User: The target is the tRNA threonylcarbamoyladenosine biosynthesis protein TsaE, from Bacillota.

Target sequence: MKKHTLTLETNSHQETQALAFKLGNILDKGVLITLEGELAAGKTTFTQGLAKGLGVKAIVNSPTFVIMKEYEGRLPLIHIDAYRLEGITQDLGFEDYLDNQHVIMIEWSDYLPSLNSYDRQHIKIQTLENDRRLITLHFDSDLIEKLKELL

Starting minibinder: SAARAREIQRRSLSAMVENKFKGEDPREIAAVIRRNVDGLLDLPVETWKDAFDGASSISDFDRRAQAAIRAAQ

Expert: Every structure and outcome discussed here is a computed prediction, not a measurement.

User: What happens if the binder takes Q to H at position 9 and N to H at position 19?

Expert: The pair is a predicted gain and becomes the current lead. Both sit in helix 1. Q9 hydrogen-bonds to the backbone of the target's V66, whereas H9 rests against V66 and bonds to the M68 backbone. N19 only grazes the target's E86 to I88 loop, while H19 lies against G87 and I88. Flat rings may suit these surfaces, though this step cannot divide the credit.

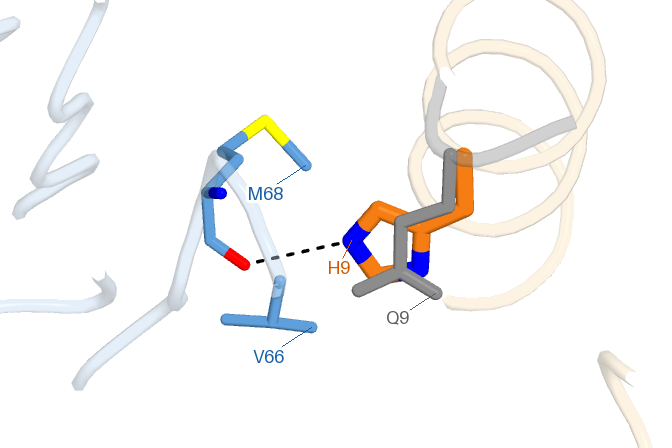
Q to H at position 9 beside V66 and M68, with the old side chain gray, the new one orange and target residues blue. Only one of the repeated predictions is pictured each time, with dashes for its possible hydrogen bonds; only those that persist from model to model count as bonds in the text.

User: How about I to Q at position 8 with M to L at position 16?

Expert: That is a large predicted loss, with no reliable bound structure. In the current lead, these helix 1 residues fill two largely nonpolar patches on the target: I8 meets M68, G93, F94 and Y97, and M16 meets F65, I67, R84, L85 and I88. Either a polar glutamine or a shorter, branched leucine could spoil the fit.

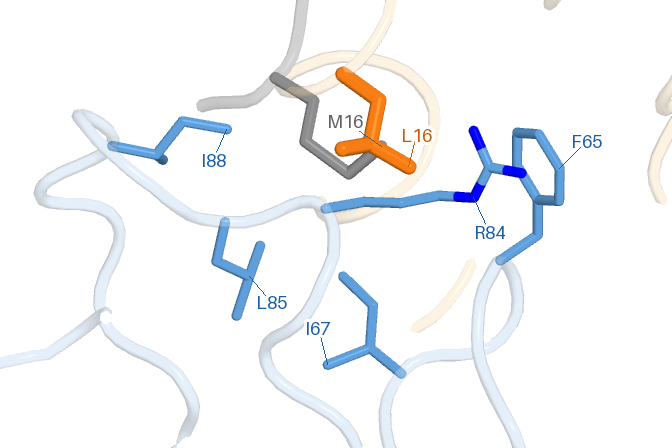
M to L at position 16, with the target's F65, I67, R84, L85 and I88.

User: And R to L at position 11, H to L at 19, F to V at 52 and D to H at 53?

Expert: Together they are predicted to be severely damaging, and the binder's placement becomes uncertain. They remove the partners of two target charges, R11 for D91 and D53 for R84, along with the rings lying on the target's I88 and F65. No single change can be blamed.

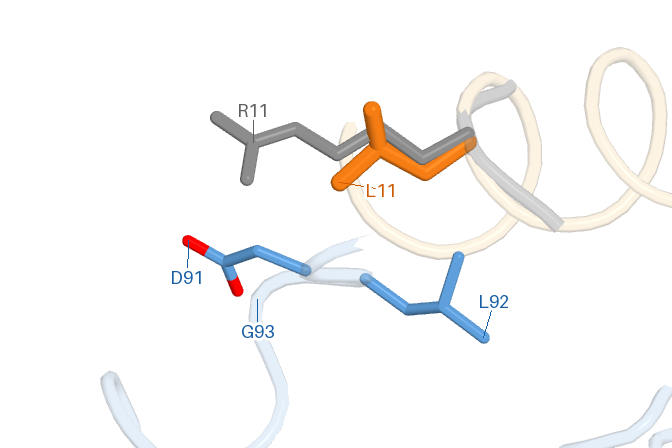
R to L at position 11, laid onto the earlier design's pose near the target's D91 and L92.

User: What does reverting H to N at position 19 do?

Expert: The binder is predicted to bind more weakly. N19 bonds to the backbone of the target's E86 and still touches I88, but gives up G87, and the binder's M16 loses I88. Covering this loop with a ring seems worth more than that hydrogen bond, so H19 stays.

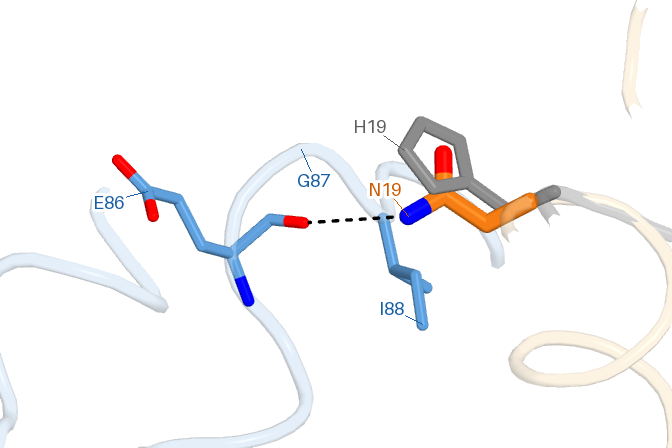
H to N at position 19, with the target's E86, G87 and I88.

User: What about R to V at position 11?

Expert: It is expected to reduce affinity. R11 forms a salt bridge with the target's D91, bonds to its backbone and leans on L92. Valine keeps only the L92 contact, which suggests that arginine's charged tip matters.

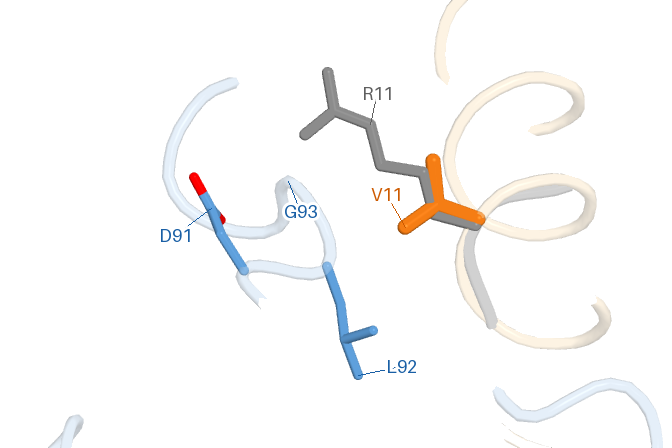
R to V at position 11, with the target's D91, L92 and G93.

User: How does R to W at position 4 fare?

Expert: This is predicted to diminish binding. Early in helix 1, R4 lies against the target's D96 and Y97 and bonds to the D96 backbone. Tryptophan touches both but loses the bond, and brings no positive charge to this acidic neighborhood.

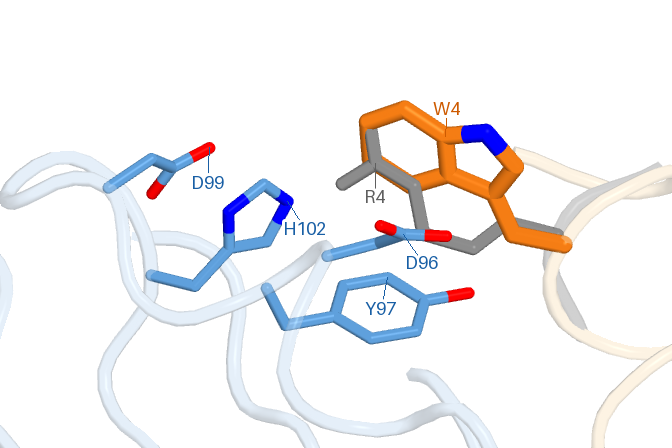
R to W at position 4, with the target's D96, Y97, D99 and H102.

User: Suppose we combine S to D at position 1, A to E at 5, S to R at 12 and F to L at 52.

Expert: The binder is predicted to bind far more weakly, and no dependable complex emerges. Its small S1, A5 and S12 only brush the target. The two new acids could repel the target's E70, arginine could crowd I67 and L92, and leucine replaces a ring on F65, but these effects cannot be separated.

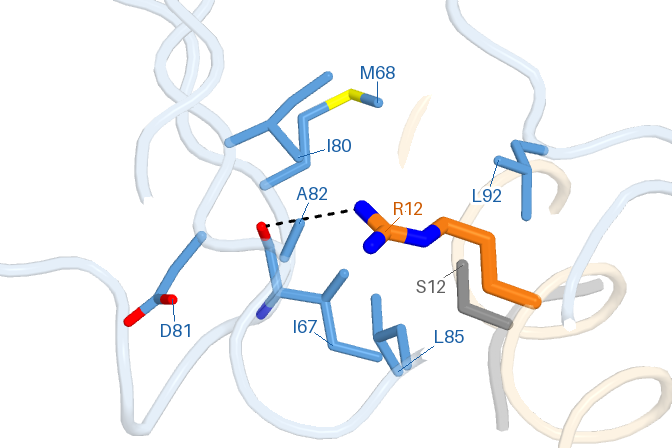
S to R at position 12, with target residues including I67, L85 and L92.

User: And F to L at position 52 alone?

Expert: It gives a predicted loss, milder than the combination. From helix 3, L52 still reaches the target's F65, but the binder's H9 and W48 stop packing against V66. An aromatic ring probably fits F65 better.

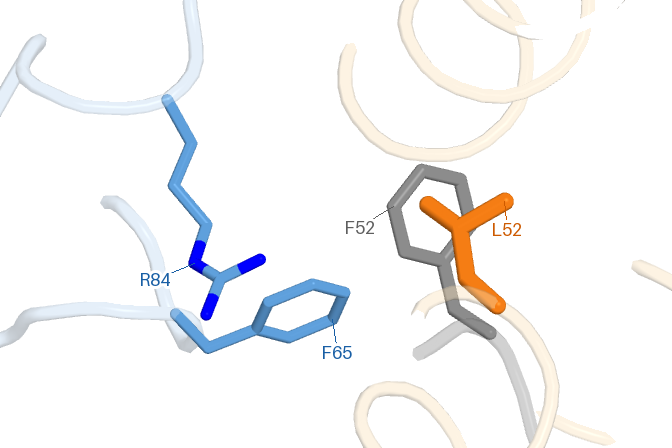
F to L at position 52, with the target's F65 and R84.

User: What about S to Q at position 1 with I to V at position 8?

Expert: The pair is expected to reduce affinity. Q1, in the terminal loop, has as little contact as serine. V8 keeps the target's M68, G93 and F94 but no longer reaches Y97. The missing carbon is a plausible cause, though neither change is isolated.

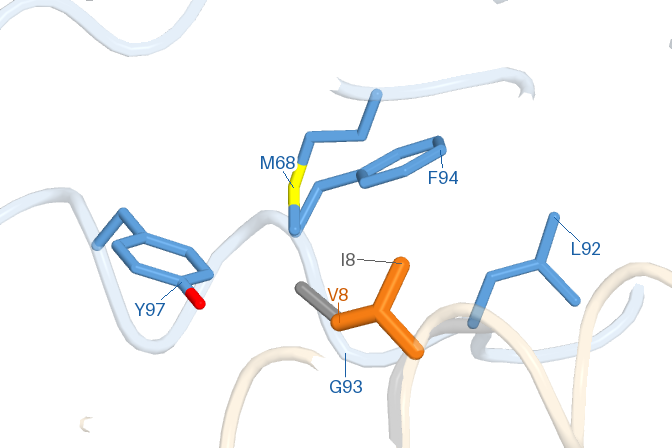
I to V at position 8, with the target's M68, G93, F94 and Y97.

User: How does K to R at position 49 compare?

Expert: It is predicted to be tolerated, with essentially no change, and the current lead keeps K49. Both helix 3 side chains lie against the target's F65. Arginine avoids lysine's close approach to the similarly charged R84, without evident benefit.

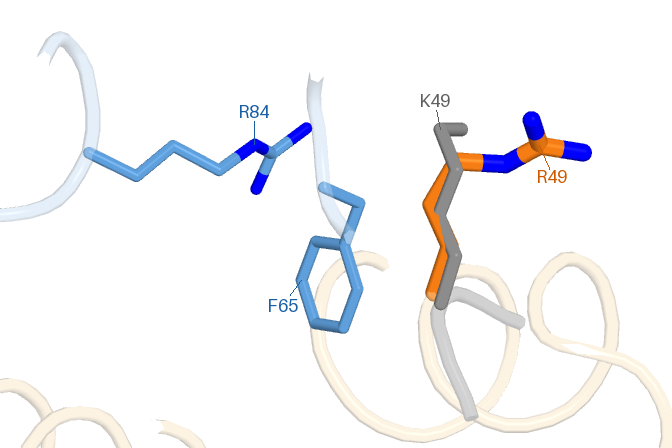
K to R at position 49, with the target's F65 and R84.

User: And S to A at position 1?

Expert: That is predicted to be damaging. Both residues merely skim the target's E70 and Y97, so their own contacts don't explain it. Elsewhere, the binder's R4 loses packing on D96 and L13 leaves F65, hinting at a shift of helix 1.

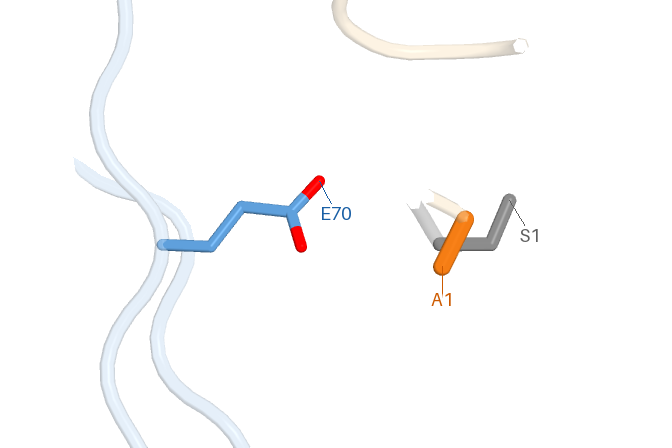
S to A at position 1, near the target's E70.

User: What does R to L at position 4 do?

Expert: The result is a predicted loss. Like tryptophan, leucine preserves contact with the target's D96 and Y97 but lacks the bond to the D96 backbone. Packing alone appears insufficient here.

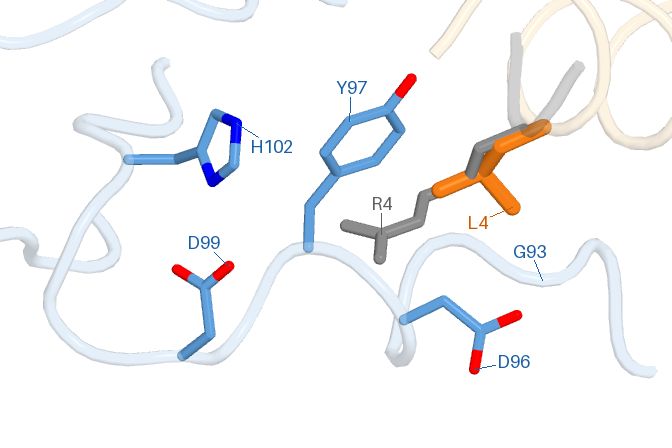
R to L at position 4, with target residues including D96 and Y97.

User: How about E to H at position 18?

Expert: This is predicted to diminish binding. E18, in helix 1, hydrogen-bonds to the target's Q90, which histidine hardly reaches. The binder's R4 also loses its bond to D96. A flexible carboxylate seems the better partner for the Q90 amide.

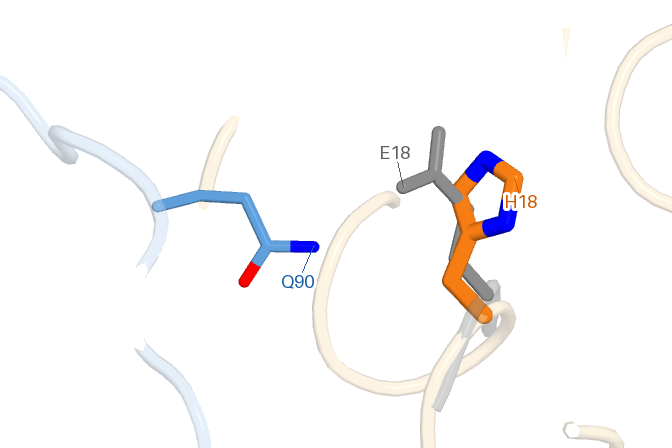
E to H at position 18, with the target's Q90.

User: What happens with W to Q at position 48?

Expert: The binder is predicted to bind more tightly, and this becomes the current lead. In helix 3, W48 touches the target's F65 and V66, while Q48 touches only F65. The contacts don't explain the gain, though a slimmer side chain might let the helices settle more comfortably.

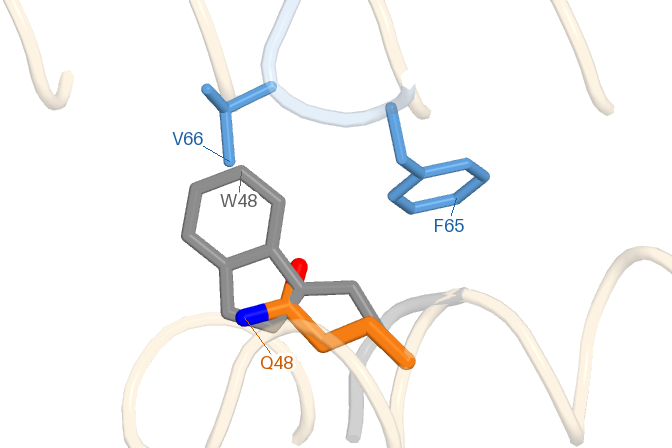
W to Q at position 48, with the target's F65 and V66.

User: And S to M at position 1, S to W at 12, A to F at 15 and E to S at 18?

Expert: They are expected to reduce affinity sharply, leaving no trustworthy binding arrangement. In the current lead, S12 and A15 sit against the target's I67 and I88, where large rings may not fit. E18's bond to Q90 and the S1 backbone's bond to E70 could also suffer.

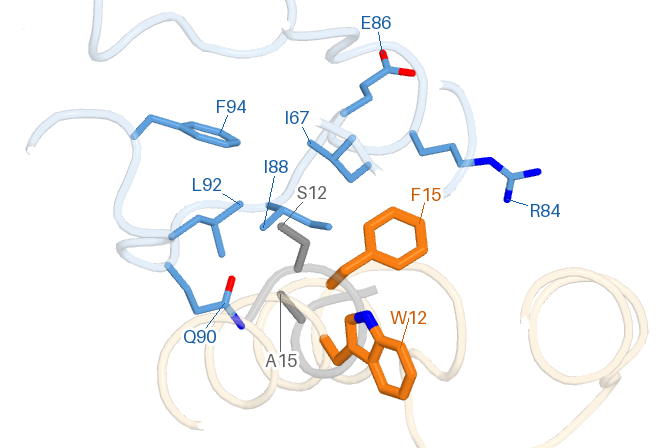
A to F at position 15 and S to W at position 12, laid onto the earlier design's pose near the target's I67, I88 and L92.

User: What about A to V at position 5, S to T at 12, R to A at 27 and G to R at 39?

Expert: The set is predicted to boost binding, and all four enter the current lead. V5 settles against the target's M68 and E70, where alanine had little contact. T12 keeps I67 and adds L92. Positions 27 and 39, in helix 2, have no lasting target contact. Modest growth into gaps is a likely explanation, although no change is tested alone.

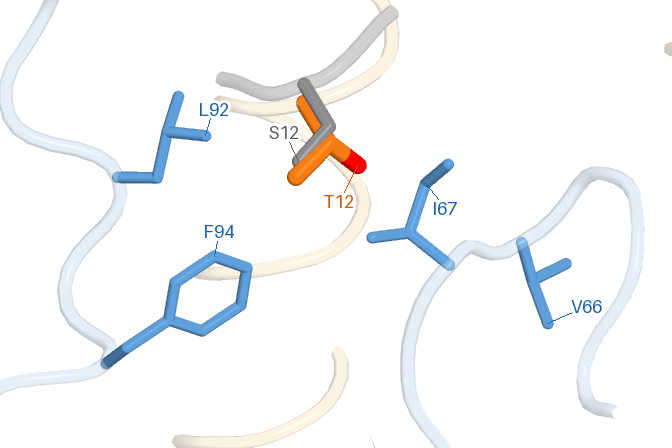
S to T at position 12, with the target's V66, I67, L92 and F94.

User: How do R to M at position 11, L to V at 13, F to M at 52 and D to L at 53 fare?

Expert: They bring a large predicted loss. M11 keeps the target's L92, and V13, M52 and L53 all touch F65, but the salt bridges to D91 and R84 disappear. A new bridge from the binder's R4 to D96 does not compensate. Lost charge pairing may contribute, as may a poorer fit around F65.

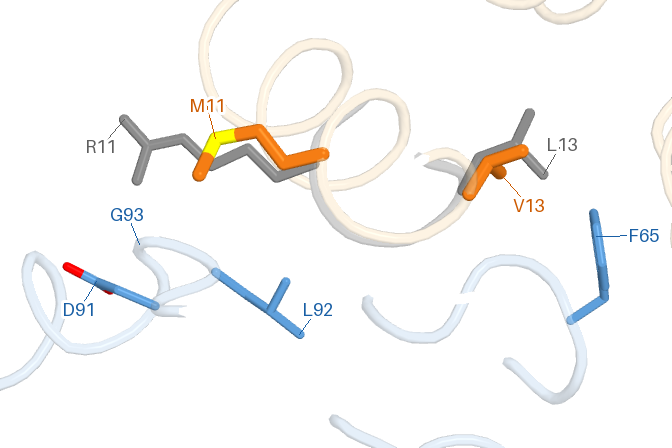
R to M at position 11 and L to V at position 13, with the target's F65, D91 and L92.

User: And I to L at position 8 with L to Y at position 13?

Expert: This pair is predicted to be highly damaging. L8 retains the target's M68 and F94 but loses G93 and Y97, while Y13 stays on F65. The binder's H9 bond to M68 and R11 bridge to D91 also vanish, so the altered shape or added bulk may displace helix 1.

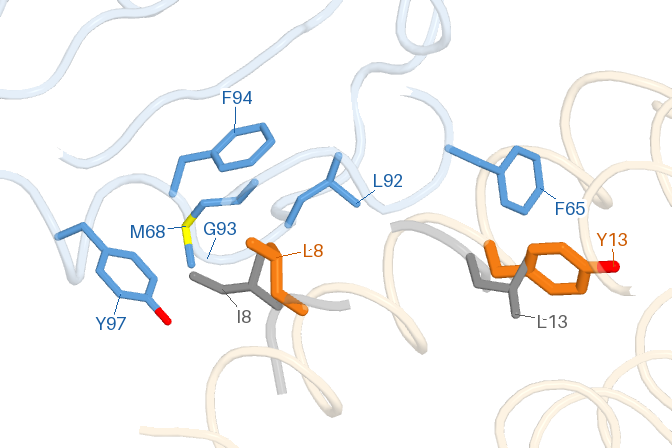
I to L at position 8 and L to Y at position 13, with target residues including F65, M68, F94 and Y97.

User: What does A to V at position 15 do?

Expert: The binder is predicted to bind more weakly. Valine adds the target's L92 to alanine's contacts with I88 and Q90. However, the binder's T12 loses L92, R11 loses its D91 bridge and S1 loses its bond to E70, suggesting that valine crowds helix 1.

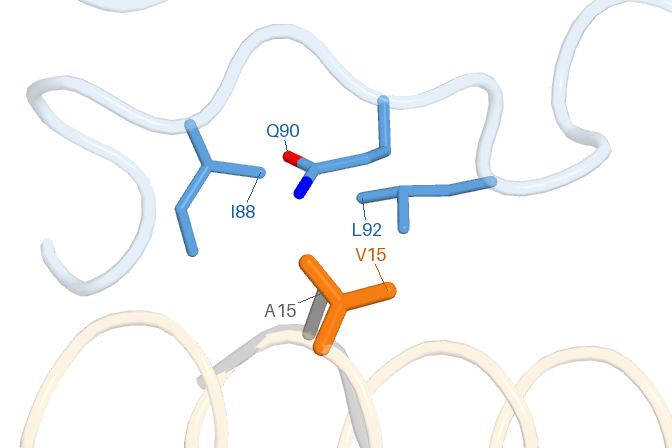
A to V at position 15, with the target's I88, Q90 and L92.

User: Which design is best overall?

Expert: It is the current lead, carrying V5, H9, T12, H19, A27, R39 and Q48. Its interface is modelled with confidence, and it is predicted to bind far more tightly than the start.

Final sequence: SAARVREIHRRTLSAMVEHKFKGEDPAEIAAVIRRNVDRLLDLPVETQKDAFDGASSISDFDRRAQAAIRAAQ

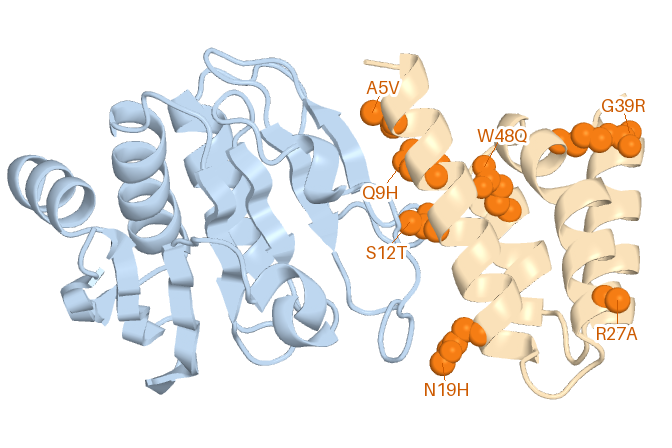
The final complex, with the target pale blue, the binder pale orange and side chains that differ from the start as orange spheres.

User: What does this target want from a binder?

Expert: The predictions favor a snug helix 1 with polar anchors. Its nonpolar center is I8, against the target's M68, F94 and Y97, and M16, against F65, L85 and I88. Around these, they favor arginine at 4 for the D96 backbone, arginine at 11 for D91, glutamate at 18 for Q90, histidine at 19 on the G87 and I88 loop, and serine at 1. The binder's V5, H9 and T12 also fit, though their support comes from combined changes.

The target's F65 is surrounded by the binder's L13 and helix 3, where the predictions prefer phenylalanine at 52 and glutamine over tryptophan at 48, and accept lysine or arginine at 49. The binder's D53 pairs with the target's R84.

They argue against trading the charged anchors for nonpolar residues or enlarging A15, and, less certainly, against replacing I8 or putting bulky residues at 12 and 13.